Student: The target is a Rieske domain-containing protein from Actinomycetes, and the binder is an antibody Fv, a VH paired with a VL.
Target sequence: MSALPGPGIEPVKGRTWHRAGPLDRIPQDEGLVLGTVPRTSVFNCDGEVLCIDDTCTHEDYSLAEGWVEGCVVECTLHLAKFNLKTGAPVSPPATRAVATHPVATVGGDVYVALPVSYLVKSDLMKENSDGLA
Starting design: VH: EVQLVESGGGLVQPGGSLRLSCAASGFTITDVLMHWVRQAPGKGLEWVGLIYPKYSVTIYDPKFQDRATISADNSKNTAYLQMNSLRAEDTAVYYCARLDPESGDYWGQGTLVTVSS VL: DIQMTQSPSSLSASVGDRVTITCRASRDIKKYLNWYQQKPGKAPKVLIYYADSLGEGVPSRFSGSGSGTDYTLTISSLQPEDFATYYCLQLRRAQRTFGQGTKVEIK

Predicted structure:
């Protein structure tokens, strides 16, 4: 809990850094669900790794399965769009932001700073989305 | 029980407009995506666009963006397609449809629009 | 844009033949793909949704498979009523895209 991923990485109040996995496991311009509760996902957007809550705030569906373009993710089922960098809704039908989480890349590994209330499995990158496809 | 019925087709002169209706029964259109698809004689299916009636959100294939307008009247349970500046290549059967990635979908029987002098 | 390339554009087959039709997407569509059958003068009818789920009332001789960019519709034993044109549709993004169609004709 007290250990940080590496030099230049700051503690985040109310959060714990977790190793998510190898950077090369994250597809370009696609989402990968992490083994957390609430469910989270990571995206590689032009070399920048971003982490958000995976559940669309409009409908209870996985954003990792959505269409990613220009660092915006579109929910496949209901057209909700979110800015991946800020979590902000881009347009209706989305009206509420999704939570974002700080990310660090150290030595080819991705770390995410998740709220202490989140449940985190030991192998974050093995999780996939149930019942949303 | 679910039905989609297109109407408003017919003969139109070049440069004219069409306004098609899609009356739905057996479900309410408010919370679903309603699509317009067309098919020229002897050709394949071509997606025109969609509306999400609850939010009045529309998305079009770029080739129709300038001259197509999709709308809905939730109180009449009806979606509409308006197209302007018609040309001969707009001659087609126009379908409305629900296109659902997680379950089956429904199609109307289509309405023919013929664009000729 | 997601481009859908369907092959073959047409084929001839006999009753009882196994028929295979493929669609390739220009991007990963994560199984968001439907298959449709259309007979002359009729609206399309869904056969398969979400790559491999059989539509309601569709005979079990129809099946779908695939993932990523490559998808297949199979008719295990062609019947007289299966002579039709078949289309795939990607639903991964709001801007839908149909394949160009495959006409299945009697040999």
């Amino acid at each position: 809990m007290s250990a940080l991923p590496g030099p230049g990485i700051e503690p985040v109040k109310g959060r714990t850094w977790h190793r998510a996995g190898p950077l090369d496991r994250i597809p370009q311009d696609e989402g990968l669900v992490l083994g957390t509760v609430p469910r989270t996902s990571v995206f590689n957007c032009d070399g920048e790794v971003l982490c958000i809550d995976d559940t669309c705030t409009h409908e209870d569906y996985s954003l990792a399965e959505g269409w990613v373009e220009g660092c915006v993710v579109e929910c496949t089922l209901h057209l909700a769009k979110f800015n991946l960098k800020t979590g902000a809704p881009v347009s209706p039908p989305a009206t509420r932001a999704v939570a974002t989480h700080p990310v660090a890349t150290v030595g080819g590994d991705v770390y995410v700073a998740l709220p202490v209330s989140y449940l985190v499995k030991s192998d974050l990158m093995k999780e996939n989305s149930d019942g949303l496809a | 029980e679910v039905q989609l019925v297109e109407s408003g087709g017919g003969l139109v002169q070049p440069g004219g407009s069409l306004r098609l209706s899609c009356a739905a029964s057996g479900f309410t259109i408010t919370d679903v995506l309603m699509h317009w698809v067309r098919q020229a004689p002897g050709k394949g299916l071509e997606w025109v666009g969609l509306i999400y009636p609850k939010y009045s959100v529309t998305i079009y294939d770029p080739k129709f963006q300038d001259r197509a307008t999709i709308s809905a009247d939730n109180s009449k349970n009806t979606a509409y397609l308006q197209m302007n500046s018609l040309r001969a290549e707009d001659t087609a059967v126009y379908y409305c449809a629900r296109l659902d990635p997680e379950s089956g979908d429904y199609w109307g029987q289509g309405t023919l629009v013929t664009v000729s002098s | 844009d997601i481009q859908m390339t369907q092959s073959p554009s047409s084929l001839s087959a006999s009753v009882g033949d196994r028929v295979t039709i493929t669609c390739r997407a220009s991007r990963d569509i994560k199984k968001y793909l439907n298959w449709y059958q259309q007979k002359p003068g009729k609206a399309p009818k869904v056969l398969i949704y979400y790559a491999d789920s059989l539509g309601e009332g569709v005979p079990s001789r129809f099946s779908g498979s695939g993932s990523g960019t490559d998808y297949t519709l199979t008719i295990s034993s062609l019947q007289p009523e299966d002579f039709a044109t078949y289309y795939c549709l990607q639903l991964r993004r709001a801007q839908r895209t149909f394949g160009q169609g495959t006409k299945v004709e009697i040999k």
Nobody has measured binding here: the structures and the effects of each change all come from a structure prediction model. In the first round, counting residues sequentially along each chain, two VL substitutions are made together in CDR-L3: R92->Y and R93->I. How does the pair compare with the starting design?

Tutor: The pair is computed to be strongly unfavorable, so the starting design stays the baseline. In that baseline, the side chain of VL R92 hydrogen-bonds to the backbone of the target's E65 and G66 and packs against W67, while its own backbone hydrogen-bonds to T76. VL R93 lies against W67 and forms a salt bridge with E69. With Y92 and I93 the model no longer places this part of the interface reliably, so no new contacts can be read. A likely reason is the loss of two positive charges beside an acidic patch, though the round cannot say which substitution costs more.

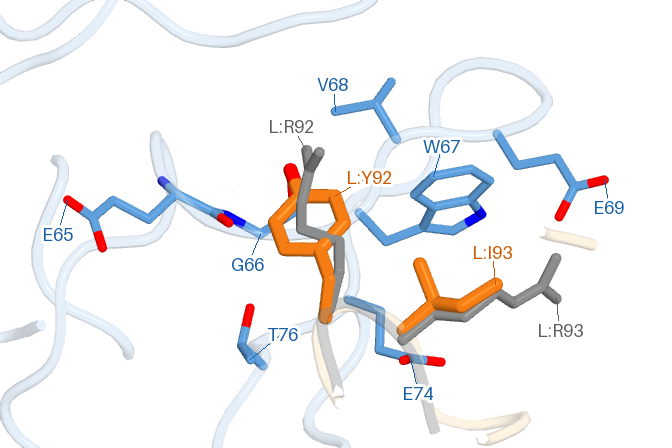
Close-up of VL R92->Y and R93->I, the variant laid onto the earlier design's pose, with target residues E65, G66, W67, V68, E69, E74 and T76; the old side chains are gray, the new ones orange and the target's residues blue. Throughout, dashed lines are the polar contacts of just the one model drawn; the text follows the consensus of the predictions, so the two can differ.

Student: Next, VL Y32->D in CDR-L1, on the same baseline. What does the aspartate do?

Tutor: This one, too, is computed to be strongly unfavorable, and the baseline is unchanged. Y32 hydrogen-bonds to the target's E65 and packs on T76. D32 gets no dependable placement from the model, so its contacts are unknown. The probable problem is charge: aspartate would put a negative group near the negative E65.

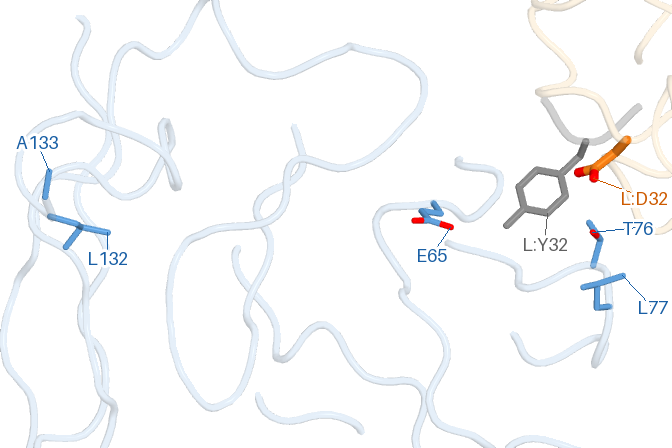
Close-up of VL Y32->D with target residues E65, T76, L77, L132 and A133.

Student: The following round moves to CDR-H2, with VH Y55->H. How does histidine fare?

Tutor: It is computed to be unfavorable, by a plain rather than a drastic margin, and is not carried forward. Y55 packs on the target's P92 and P93, and H55 still touches both. Elsewhere, VH Y52 loses its packing on H78 and VH E102 loses its packing on L77. Histidine's smaller, more polar ring may simply be a poorer partner for prolines, but the local contacts alone don't settle it.

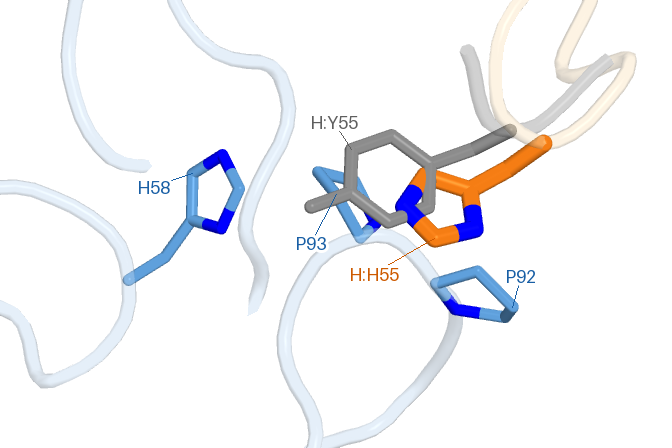
Close-up of VH Y55->H with target residues H58, P92 and P93.

Student: Now two substitutions arrive together: VH Y55->W, and VL D28->H in CDR-L1. What is the result?

Tutor: Together they are computed to be favorable, and this design becomes the new baseline. W55 keeps the packing on the target's P92 and P93 and adds T95. On the other chain, D28 had sat near E30, a residue of like charge; H28 makes only marginal contact there. VL Y32 also gains packing on E65. Both changes make chemical sense, one giving a larger aromatic surface and the other removing a negative charge near a negative residue, but the round doesn't separate their contributions.

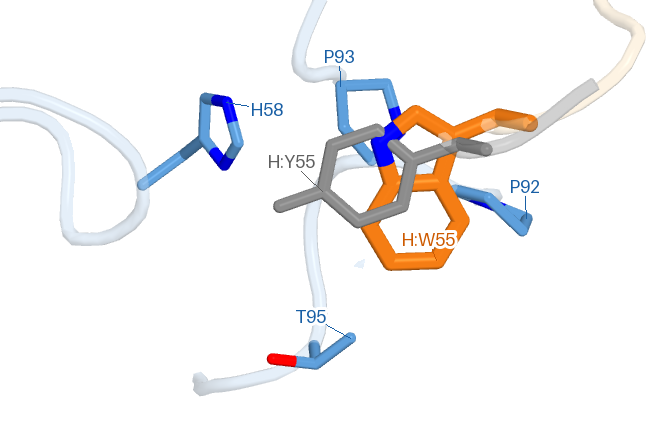
Close-up of VH Y55->W with target residues H58, P92, P93 and T95.

Student: On that new baseline, VL R93->E is tried alone. What happens?

Tutor: A strongly unfavorable effect is computed, so the baseline holds. R93 packs on the target's W67 and pairs with E69 in a salt bridge. The model can't settle on a position for E93, but the likely cause is that glutamate swaps attraction to E69 for repulsion.

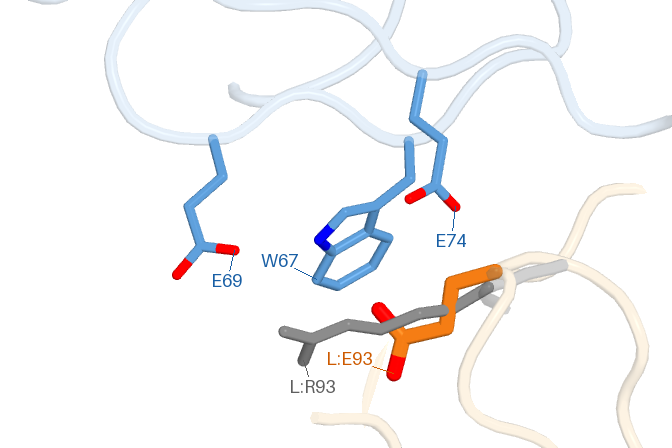
Close-up of VL R93->E, the variant laid onto the earlier design's pose, with target residues W67, E69 and E74.

Student: Then comes VH L33->Y in CDR-H1. Does the tyrosine suit this spot?

Tutor: No, the substitution is computed to be unfavorable, and L33 is retained. L33 packs on the target's L79. Y33 keeps that contact and adds both packing and a hydrogen bond to H78; VH V57 and I59 also reach L79, and VL Y32 reaches L77. What disappears is VL Y32's hydrogen bond and packing with Y61. That loss may outweigh the gains, but a simple tally of contacts would not have predicted this result.

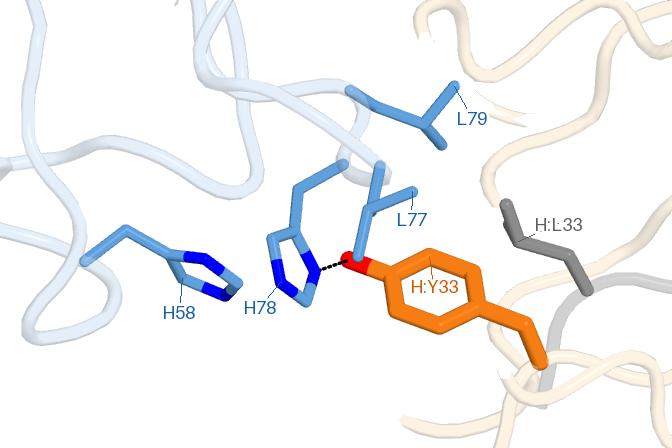
Close-up of VH L33->Y with target residues H58, L77, H78 and L79.

Student: Back to VL position 32, this time with Y32->R. How does a positive charge do there?

Tutor: It is computed to be about neutral, so the baseline stays. Y32 hydrogen-bonds to the target's Y61 and E65 and packs on both, as well as on T76. R32 gives up Y61 and T76 but forms a salt bridge with E65 and still packs on it. The surroundings shift as well: VL L91 and R96 gain hydrogen bonds to T76, and VH Y52 gains packing on L79, while VL A94 loses its contacts with E74 and L79 and VL K30 loses its packing on E65. A plausible reading is that the new charge pairing roughly pays for the lost tyrosine contacts.

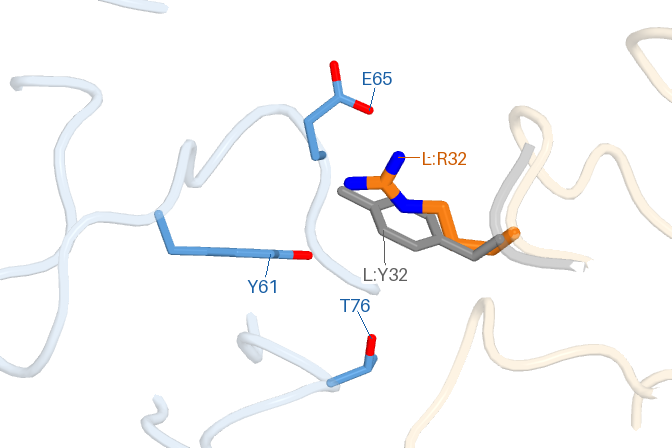
Close-up of VL Y32->R with target residues Y61, E65 and T76.

Student: Another VL substitution in CDR-L1 follows: K30->R. Does swapping one positive residue for another matter?

Tutor: Hardly: the effect is computed to be close to neutral, and K30 remains. K30 packs on the target's E30 and E65 and forms a salt bridge with E30. R30 keeps all of that and adds a salt bridge with E65, while VL Y32 loses its packing on E65. Since both residues carry the same charge, a similar result is unsurprising.

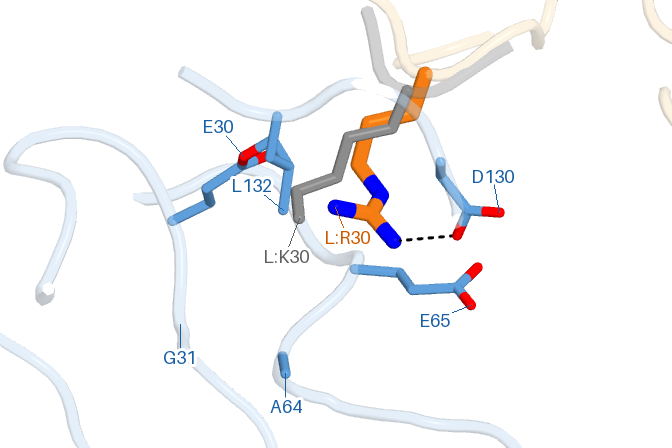
Close-up of VL K30->R with target residues E30, G31, A64, E65, D130 and L132.

Student: The next round pairs VH L33->M with VL Y32->L. What comes of it?

Tutor: The combination is computed to be unfavorable, and the baseline is kept. M33 packs on the target's L79 just as L33 does. L32 keeps only the packing on T76, losing the hydrogen bonds and packing with Y61 and E65; VH Y52 gains packing on L79. Suspicion falls on L32, whose side chain can't hydrogen-bond, but the two substitutions were not tested apart.

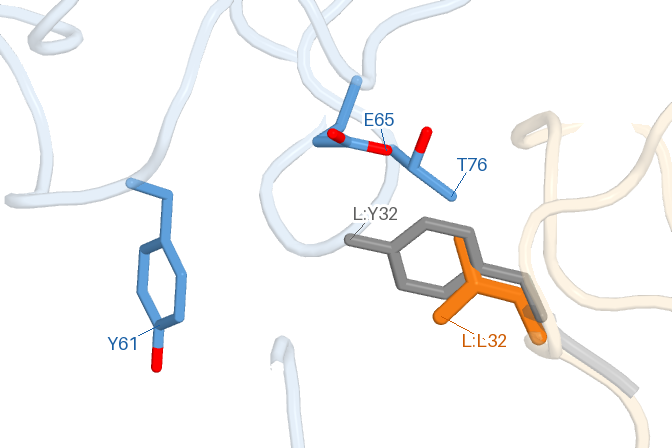
Close-up of VL Y32->L with target residues Y61, E65 and T76.

Student: Another pair: VH W55->H and VL R92->W. Where does this land?

Tutor: Strongly unfavorable, as computed, so neither is carried forward. W55 packs on the target's P92, P93 and T95; R92 packs on W67, and its side chain hydrogen-bonds to the backbone of E65 and G66. The model gives neither new residue a trustworthy position. Tryptophan lacks arginine's charge, which may hurt beside so many acidic residues, but the share owed to each substitution stays open.

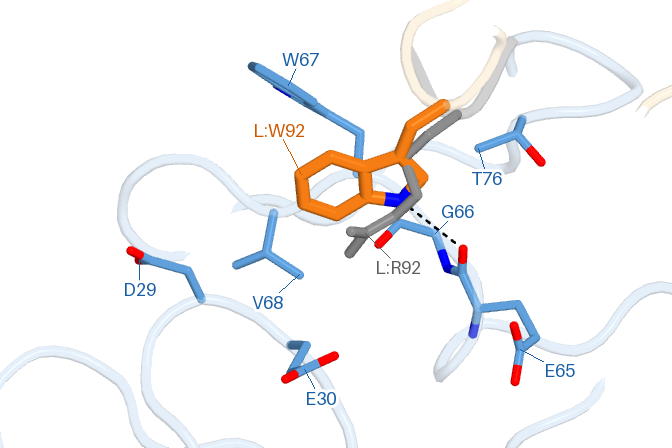
Close-up of VL R92->W with target residues D29, E30, E65, G66, W67, V68 and T76.

Student: VL R93 changes again, now R93->F. Can an aromatic ring stand in, given W67 nearby?

Tutor: Apparently not, since the substitution is computed to be strongly unfavorable and R93 stays. Phenylalanine could in principle stack on the target's W67, but it can't form the salt bridge with E69. Its predicted placement is too uncertain to read contacts from. As glutamate also failed here, the simplest inference is that this position needs a positive charge.

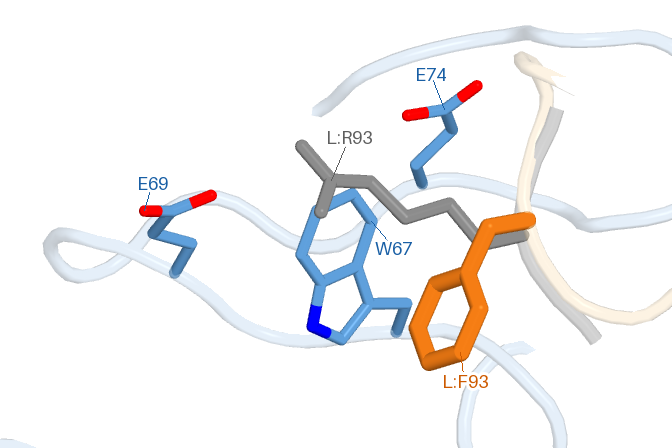
Close-up of VL R93->F with target residues W67, E69 and E74.

Student: In CDR-L2, the round is VL Y50->N. What does losing that ring do?

Tutor: Very little; it is computed to be roughly neutral, and the baseline does not change. Y50 only grazes the target's E65, and N50 has no lasting contact with the target. With so little interaction to lose, a small effect is what one would expect.

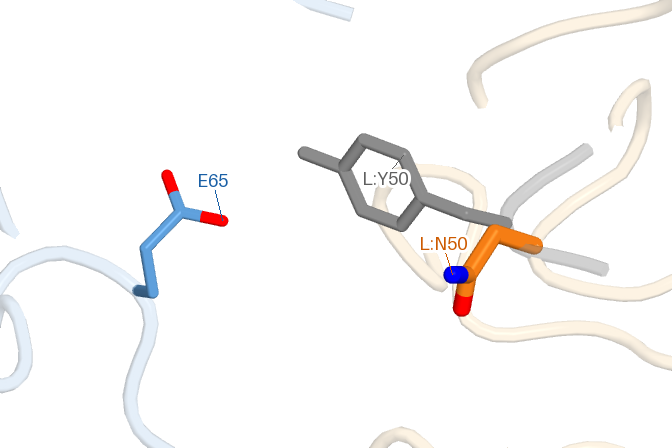
Close-up of VL Y50->N with target residue E65.

Student: Next is VH E102->L in CDR-H3. How does leucine compare with glutamate?

Tutor: Leucine is computed to be favorable here, and the design carrying it is the new baseline. Both E102 and L102 pack on the target's Y61 and L77, so the list of contacts is the same. The difference probably lies in their quality: a greasy side chain suits L77 better than a charged one.

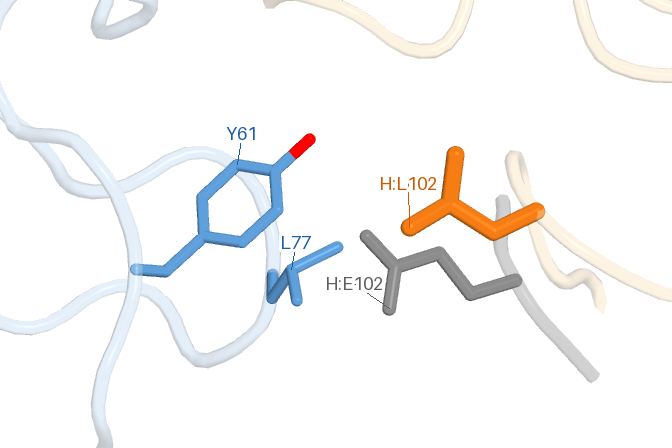
Close-up of VH E102->L with target residues Y61 and L77.

Student: And VL A94->G in CDR-L3, on that baseline?

Tutor: It is computed to be favorable, and G94 is carried forward. A94's backbone hydrogen-bonds to the target's E74, and its side chain packs on L79. G94 keeps the backbone bond but loses the packing. VH Y52 gains packing on H58, while VH W55 loses its contact with H58 and VL R92 its packing on W67. These contacts don't clearly explain the gain; glycine's small size may let the loop settle better, but that is a guess.

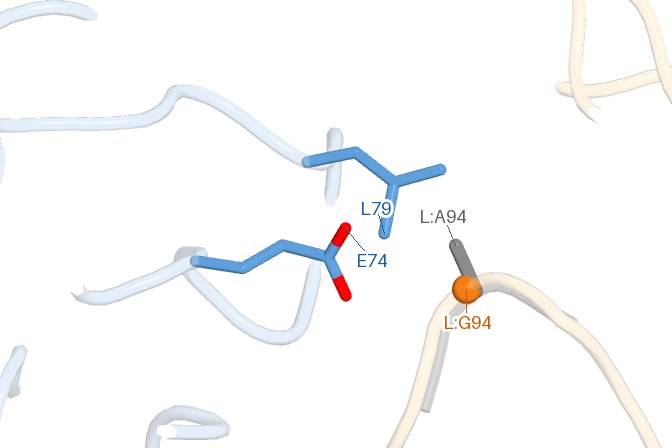
Close-up of VL A94->G with target residues E74 and L79.

Student: Which design is the overall best, then?

Tutor: The one from that round, carrying VH Y55->W and E102->L with VL D28->H and A94->G. It is computed to be far more favorable than the starting design.
Final design: VH: EVQLVESGGGLVQPGGSLRLSCAASGFTITDVLMHWVRQAPGKGLEWVGLIYPKWSVTIYDPKFQDRATISADNSKNTAYLQMNSLRAEDTAVYYCARLDPLSGDYWGQGTLVTVSS VL: DIQMTQSPSSLSASVGDRVTITCRASRHIKKYLNWYQQKPGKAPKVLIYYADSLGEGVPSRFSGSGSGTDYTLTISSLQPEDFATYYCLQLRRGQRTFGQGTKVEIK

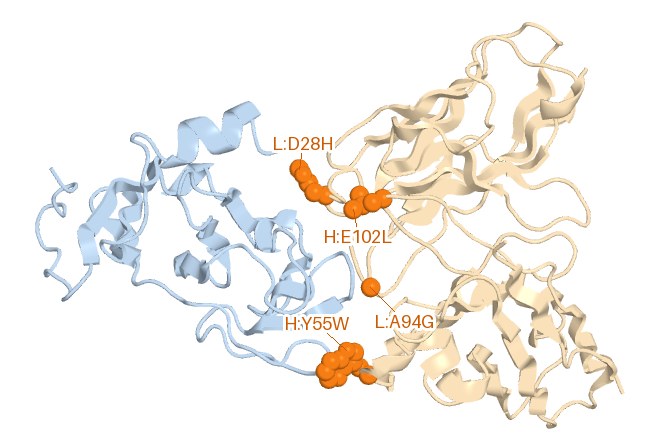
The whole final complex, with the target pale blue, the binder pale orange and the side chains that differ from the start as orange spheres.

Student: So what does this target want from a binder?

Tutor: The predictions favor positive charge from VL against its acidic patch. R93, facing the target's E69 and W67, is the clearest case: glutamate and phenylalanine each failed there alone, and isoleucine failed as part of a pair. R92, near E30, E65 and G66, also looks worth keeping, though its replacements were only tried alongside other substitutions. At VL 30, lysine and arginine serve about equally well near E30 and E65.

At VL 32, tyrosine or arginine can engage E65. Aspartate is to be avoided, and leucine is doubtful, having been tested only in a pair.

VH is favored to supply greasy and aromatic surface. Leucine at 33 suits L79 better than tyrosine does. At 55, a large aromatic residue suits P92 and P93; histidine did worse than tyrosine, while tryptophan's gain came together with VL D28->H. At 102, leucine beats glutamate next to L77.

At VL 94, glycine is preferred to alanine, with the backbone bond to E74 kept. VL 50 matters little, at least for tyrosine versus asparagine. Above all, the predictions advise against placing negative charge near E65 or E69.